Biochemist: A lysine stands out at this site, on a strand where both antibody chains meet it. The target is a PepSY domain-containing protein from the Rhizobium/Agrobacterium group, and the binder is an Fv, numbered sequentially along each chain.

Target: MVRPQVLDGVKSGRYRSLREVLANVNMPEGSRLIDVDLRHMTGGDFYLLTIKDVSGRFRTLKVDARTGKPP

Starting Fv: VH: EVQLVESGGGLVQPGGSLRLSCAASGFTFSSYAMTWVRQAPGKGLEWVSYINYGSSKIYYADSVKGRFTISRDNSKNTLYLQMNSLRAEDTAVYYCARLTKSYYGEAIDVWGQGTLVTVSS VL: DIQMTQSPSSLSASVGDRVTITCQASQDIFGMLNWYQQKPGKAPKLLIYDTDTLHTGVPSRFSGSGSGTDFTFTISSLQPEDIATYYCQQDLNFRITFGQGTKVEIK

This is the structural model for those sequences.
């Protein structure tokens, strides 16, 4: 599920698309994207991506929303 | 081998200035964010400052903001901390430290040996 | 800033004992929690990052777990060389913070 502020930011070109981000992140094989949140933090705007790995463990990735790269 | 070596510590009076240097070797310094962490005698670790690889992101702990300036020279593989208006509470061992870069966060994977700064009358 | 509260401040245990240290964040840190070991007179070194991932070369007797605000560091069988102070640290944002440390001694 993609929140409206993410959609607006991607549509305006302020943020990299989630498709672009996921292509670069190299999620562990068999992992599923569970949630995407946008956080305004010290140092910029970040996607927090919640993934569920094959063992059922949740992990969170932090991605610079403007560049699509690690912080 | 990956190394960080701090220098420039010493005894200084309150209100004085000191410049710390950290020489990096064994890795591509210009690819890594760096940080300073200090430890007062008998106390825990306290983050001081952060600088990214290109010096476009710089942050300070509130306790040092306005008095300390972090910088780096990627051509010399050196990290710096300019410390002005020193106070007794700045007395500590100062560690130069390298941050990992990943989507999972920025852990500190390499630490220098530390350099002692003593601020005393 | 995100406050990190570590417990206990110190402990004494026998060789072979299971040792557990806890760390609580003042807000959700999404598993962005690291553990460091500092032996007397030495610089800290990284043991565990991202809650439960062992850093290269770290013995398997060390482990981490937790989520949200509550995290645990465990030494499954305490060895003499594990005498040290252990710190948790969050890296959710660039204003990183450390727990106050836990001093581990052999009794």
């Amino acid at each position: 599920m993609v929140r409206p502020q993410v959609l607006d930011g991607v549509k305006s070109g302020r943020y990299r698309s989630l498709r672009e981000v996921l292509a670069n992140v190299n999620m562990p094989e068999g992992s599923r994207l569970i949630d995407v949140d946008l956080r305004h933090m010290t140092g910029g705007d970040f996607y927090l991506l919640t993934i569920k790995d094959v063992s059922g463990r949740f992990r969170t990735l932090k991605v610079d929303a403007r560049t699509g790269k690690p912080p | 081998e990956v190394q960080l070596v701090e220098s420039g510590g010493g005894l200084v009076q309150p209100g004085g200035s000191l410049r710390l240097s950290c020489a990096a070797s064994g890795f591509t310094f210009s690819s890594y964010a760096m940080t300073w962490v200090r430890q007062a005698p008998g106390k825990g670790l306290e983050w001081v400052s952060y600088i990214n690889y290109g010096s476009s992101k710089i942050y300070y702990a509130d306790s040092v903001k306005g008095r300390f300036t972090i910088s780096r020279d990627n051509s010399k593989n050196t990290l710096y901390l300019q410390m002005n208006s020193l106070r007794a509470e700045d007395t500590a061992v100062y560690y130069c430290a390298r941050l990992t870069k990943s989507y999972y966060g920025e852990a500190i994977d390499v630490w220098g040996q530390g350099t002692l700064v003593t601020v005393s009358s | 800033d995100i406050q990190m509260t570590q417990s206990p401040s110190s402990l004494s245990a026998s060789v072979g004992d299971r040792v557990t240290i806890t760390c609580q964040a003042s807000q959700d840190i999404f598993g962005m929690l690291n553990w460091y070991q500092q032996k007397p007179g030495k610089a800290p070194k990284l043991l565990i990052y991202d809650t439960d991932t062992l850093h290269t070369g770290v013995p398997s007797r060390f482990s981490g777990s937790g989520s949200g605000t509550d995290f645990t560091f465990t030494i499954s069988s305490l060895q003499p060389e594990d005498i040290a102070t252990y710190y948790c640290q969050q890296d959710l944002n660039f204003r990183i913070t450390f727990g106050q440390g836990t001093k581990v001694e052999i009794k």

How is that lysine held?

Structural biologist: Target K62 hydrogen-bonds with the backbones of VH Y103 and VL L92, and VL M32 rests against it. These structures, like every outcome we discuss, come from computation rather than experiment. Each candidate is built on and compared with the template, the best design so far.

Biochemist: What happens with VH Y103->E plus VL D52->Y?

Structural biologist: It comes out far behind in the prediction. VH Y103 lies against target V25, L61, V63, K69 and P70, while VL D52 forms salt bridges with target R57 and R59. Glutamate probably suits that largely nonpolar patch poorly, and tyrosine removes the charge pairing, but no reliable pose emerges.

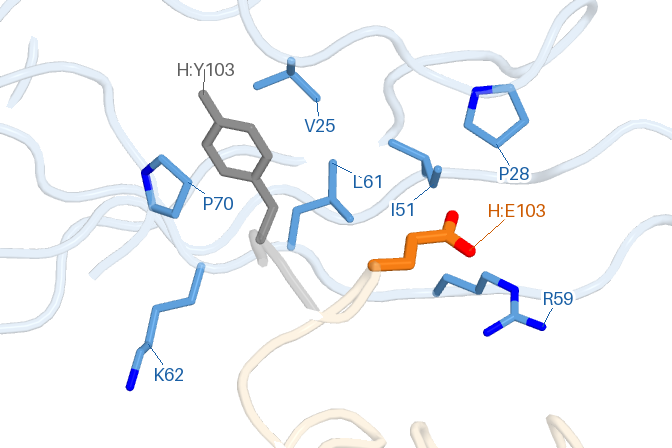
VH Y103->E overlaid on the template's pose, with the old side chain gray, the new orange, and target residues including V25, L61 and P70 blue. In every panel, a dashed line is a polar contact in that particular model; the discussion ignores those that don't recur across predictions.

Biochemist: And VH Y103->S with VH Y104->G?

Structural biologist: Far behind too, with no dependable placement. Both rings touch target L61 in the template, and such small replacements would presumably leave it uncovered.

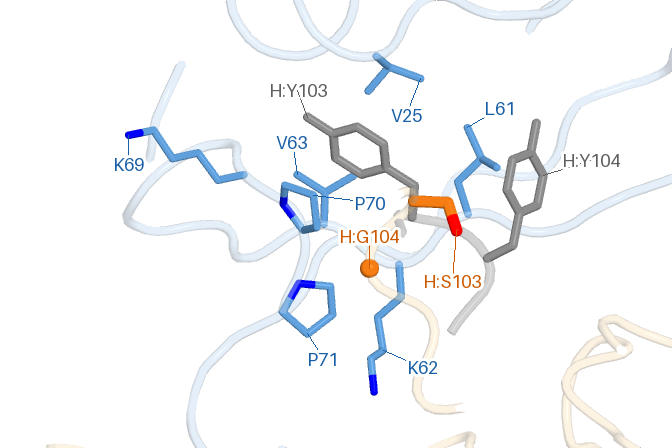
VH Y103->S and Y104->G overlaid on the template's pose, near target V25, L61 and P70.

Biochemist: Suppose VH Y103->S comes with VH Y104->F.

Structural biologist: The prediction puts that far behind, its pose uncertain. Keeping a ring at VH 104 apparently cannot make up for serine at 103.

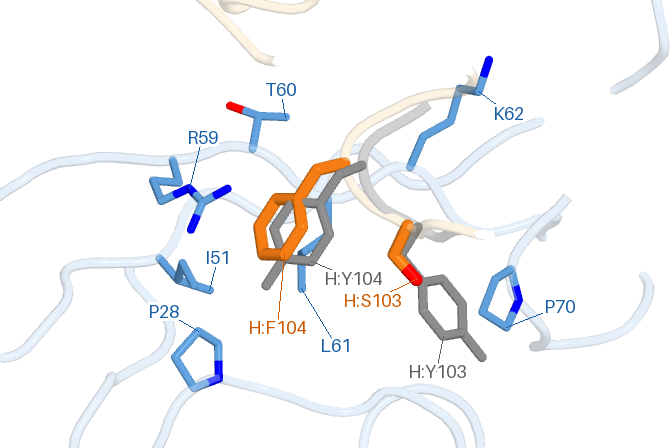
VH Y103->S and Y104->F near target R59, L61 and K62.

Biochemist: What about VH Y104->D and VL D50->G?

Structural biologist: They fall far behind. The candidate gives up a ring against target L61 and an acid paired with target R59. Either loss could matter, and the new contacts are unresolved.

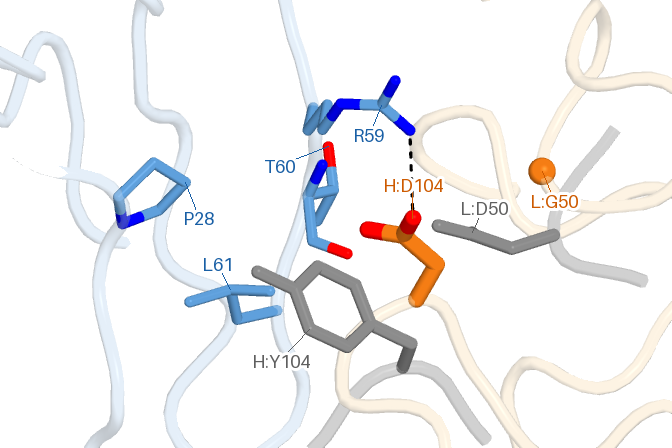
VH Y104->D and VL D50->G near target R59 and L61.

Biochemist: How do VL M32->Y and VL L92->S fare?

Structural biologist: They trail by a wide margin, without a trustworthy pose. The methionine lies along target T60 and K62, the leucine against target M41. A rigid ring may crowd the strand, while serine offers little nonpolar surface.

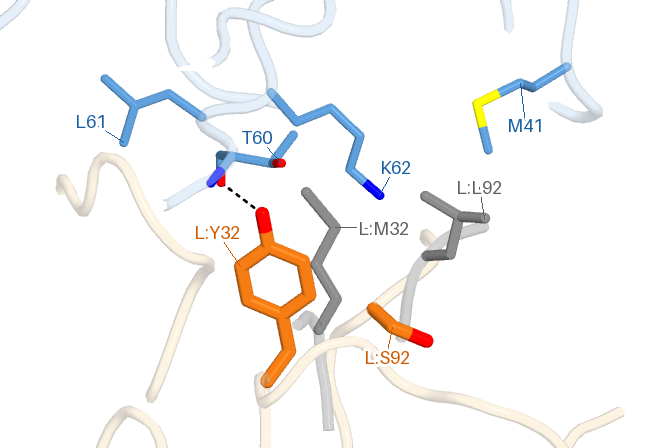
VL M32->Y and L92->S near target M41, T60 and K62.

Biochemist: And VH Y104->W with VL L92->I?

Structural biologist: Far behind again. Both keep their chemical class, so shape may matter beside target L61 and M41, though the modelled complex is too uncertain to say.

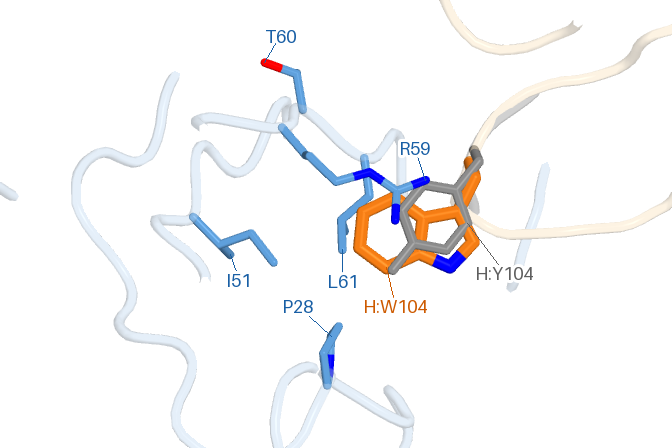
VH Y104->W near target P28, R59 and L61.

Biochemist: What of VH Y103->R, VH A107->G and VL I96->F?

Structural biologist: That candidate lands far behind and has no settled pose. Of the original residues, only the tyrosine steadily contacts the target. Arginine would bring charge to its nonpolar patch, while the other mutations might act indirectly.

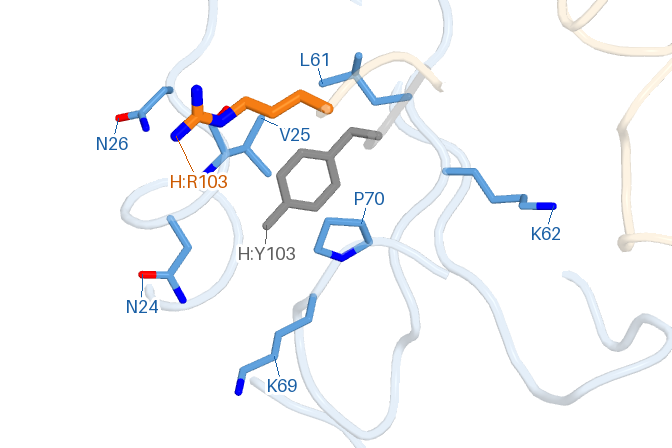
VH Y103->R overlaid on the template's pose, near target V25, L61 and K69.

Biochemist: Take VH Y103->D, VL F30->N and VL F94->Y.

Structural biologist: They come out far behind, with no credible placement. Besides the VH tyrosine, this removes the VL F30 ring from target R39, L48 and T60, and adds a hydroxyl to the ring beside target F46. Lost nonpolar packing is a plausible cause.

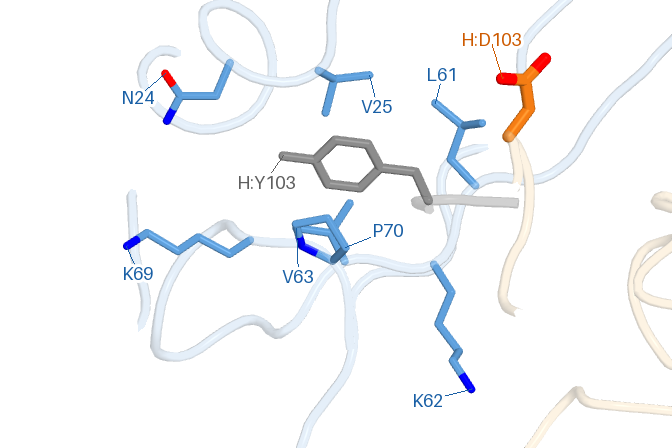
VH Y103->D overlaid on the template's pose, near target V25, V63 and P70.

Biochemist: What about VH K101->G, VL D91->S and VL F94->L?

Structural biologist: This comes out far ahead in the prediction and becomes the template. VL L94 keeps target T42 but gives up the ring's contacts with G43, F46 and P71, while VH K57 gains packing against target G43. Before and after, VH 101 only grazes target P70, as VL 91 does target K62. These contacts don't explain the gain, and no single mutation can take credit.

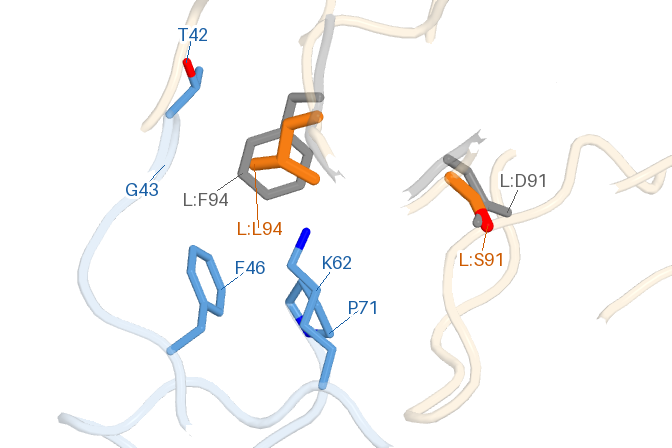
VL F94->L and D91->S near target T42, F46 and K62.

Biochemist: And VH K57->L with VH E106->V?

Structural biologist: Far behind the new template. Leucine loses the lysine's salt bridge to target D64 and hydrogen bond to the target G43 backbone, probably the main cost. Valine loses only a faint touch on target P71.

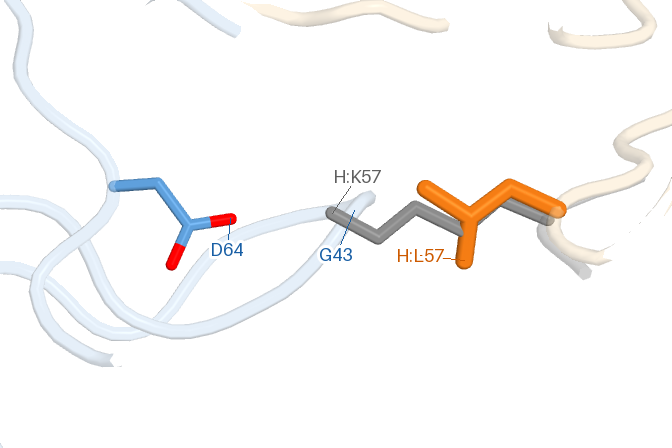
VH K57->L near target G43 and D64.

Biochemist: How about VH G101->Q and VL T53->L?

Structural biologist: The pair comes out ahead, and both mutations join the template. Leucine settles against target R59, which threonine hardly reaches, and VL D50 gains a backbone hydrogen bond to that arginine. Covering the arginine's hydrocarbon stem may help, although glutamine, still just brushing target P70, could contribute.

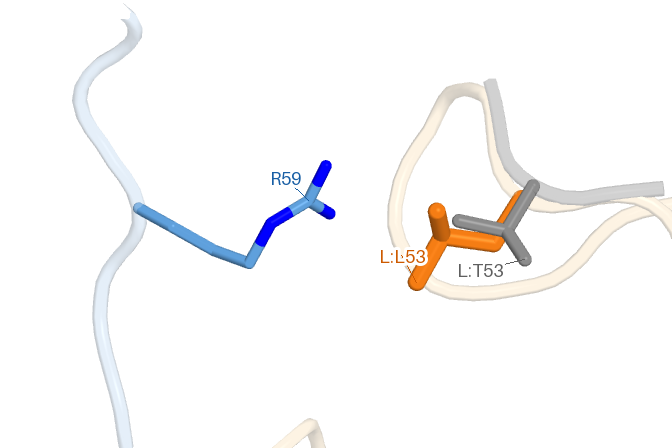
VL T53->L beside target R59.

Biochemist: What does VH Y103->R do alongside VL T51->L?

Structural biologist: It drops far behind, and its pose is unreliable. VL T51 has no steady target contact, so losing the tyrosine's packing again seems the likelier cause.

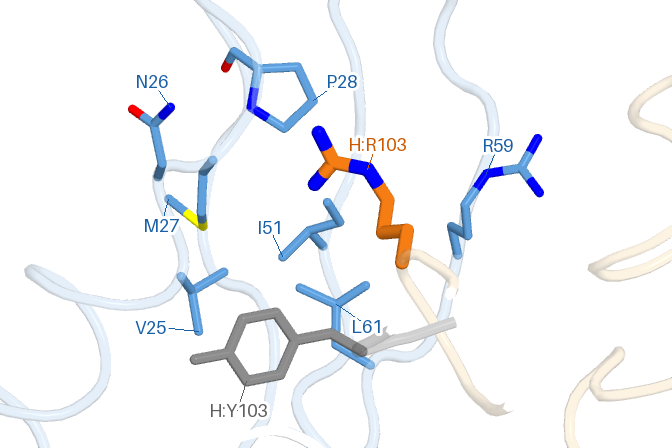
VH Y103->R overlaid on the template's pose, near target V25, P28 and L61.

Biochemist: And VH S102->T, VH Y103->F and VL T51->L?

Structural biologist: Far behind in the prediction. Phenylalanine keeps target L61 but shifts toward N26 and P28, losing the hydrogen bonds to K62 and G68. VH 102 leaves target P70 and P71, VL L51 only skims target R57 and R59, and R59 loses its VL D50 salt bridge and VL L53 packing. The tyrosine hydroxyl may anchor the loop at the target G68 backbone, but the accompanying mutations cloud that inference.

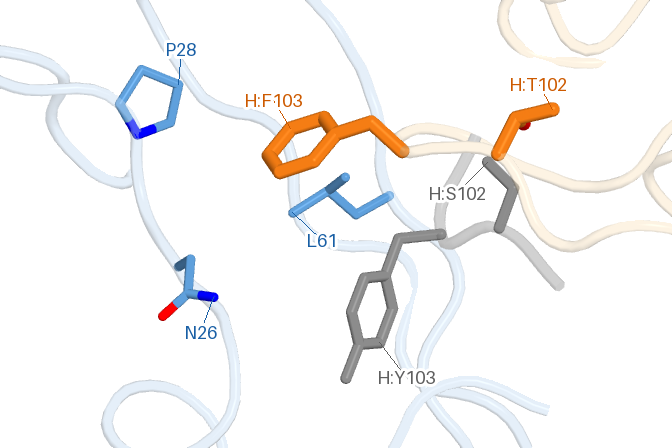
VH Y103->F and S102->T near target N26, P28 and L61, with the template overlaid on the new pose.

Biochemist: What follows from VH Y50->A with VL R95->N?

Structural biologist: That comes out behind. Asparagine scarcely reaches target T42, where arginine packs, perhaps because it is shorter. Target G43 trades packing with VH K57 for VL L94, and VH 50 makes no steady contact either way.

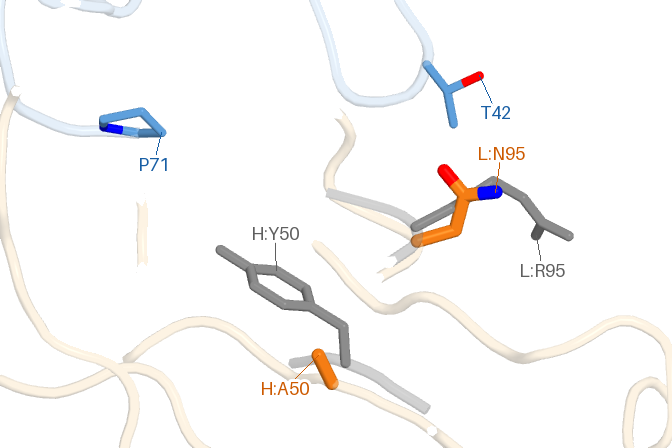
VL R95->N and VH Y50->A with target T42 and P71.

Biochemist: And VL D50->Y with VL S91->T?

Structural biologist: About level, so the template stays. Tyrosine replaces the salt bridge and backbone bond to target R59 with packing there and a hydrogen bond to the target T60 backbone, seemingly an even trade. VL 91 still just grazes target K62.

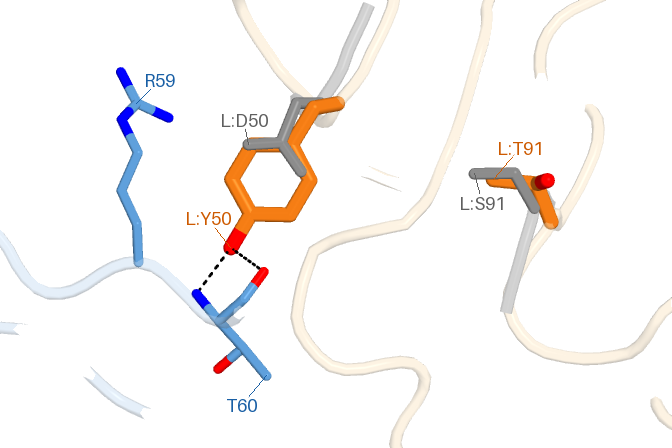
VL D50->Y and S91->T with target R59 and T60.

Biochemist: What about VH S102->P and VL F30->L?

Structural biologist: The prediction leaves them far behind. Leucine keeps target L48 and T60 but loses R39, and proline drops serine's light touch on target P70 and P71. VH Y103 also loses target V63, G68 and K69, suggesting that proline distorts the loop.

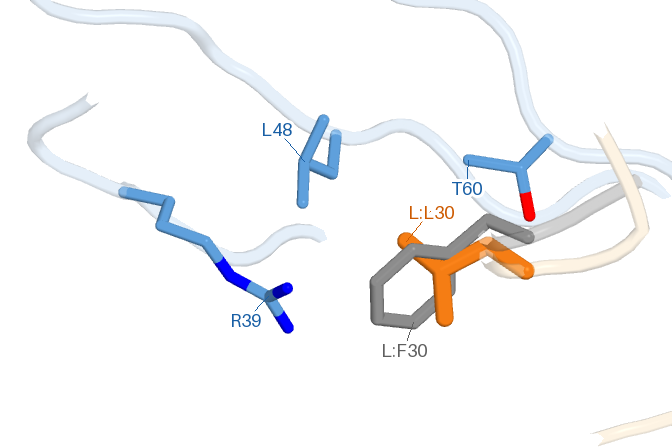
VL F30->L near target R39, L48 and T60.

Biochemist: Which design is best overall?

Structural biologist: The one carrying VH K101->Q with VL T53->L, D91->S and F94->L. It comes out far ahead of the start, with moderate confidence in its predicted interface.

Final Fv: VH: EVQLVESGGGLVQPGGSLRLSCAASGFTFSSYAMTWVRQAPGKGLEWVSYINYGSSKIYYADSVKGRFTISRDNSKNTLYLQMNSLRAEDTAVYYCARLTQSYYGEAIDVWGQGTLVTVSS VL: DIQMTQSPSSLSASVGDRVTITCQASQDIFGMLNWYQQKPGKAPKLLIYDTDLLHTGVPSRFSGSGSGTDFTFTISSLQPEDIATYYCQQSLNLRITFGQGTKVEIK

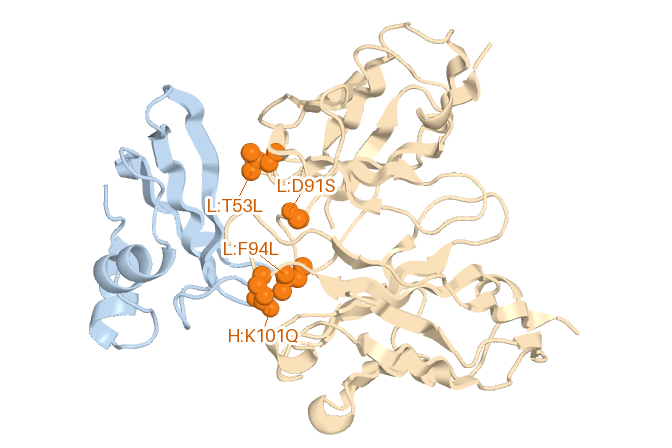
The whole final complex, with the target pale blue, the binder pale orange and side chains that differ from the start as orange spheres.

Biochemist: So what does this target want?

Structural biologist: The predictions favor tyrosine at VH 103, combining nonpolar packing with hydrogen bonds to the target backbone, and lysine at VH 57 opposite target D64. Around target R57 and R59 they favor acids at VL 50 and 52 with leucine at VL 53, though tyrosine appears tolerated at VL 50. They also favor keeping the packing of VH Y104 and VL F30, M32, L92 and R95, while leucine suffices at VL 94. Because the mutations come in groups, these preferences are inferences, but they argue against replacing VH Y103, putting proline before it, or swapping packed rings for small polar side chains.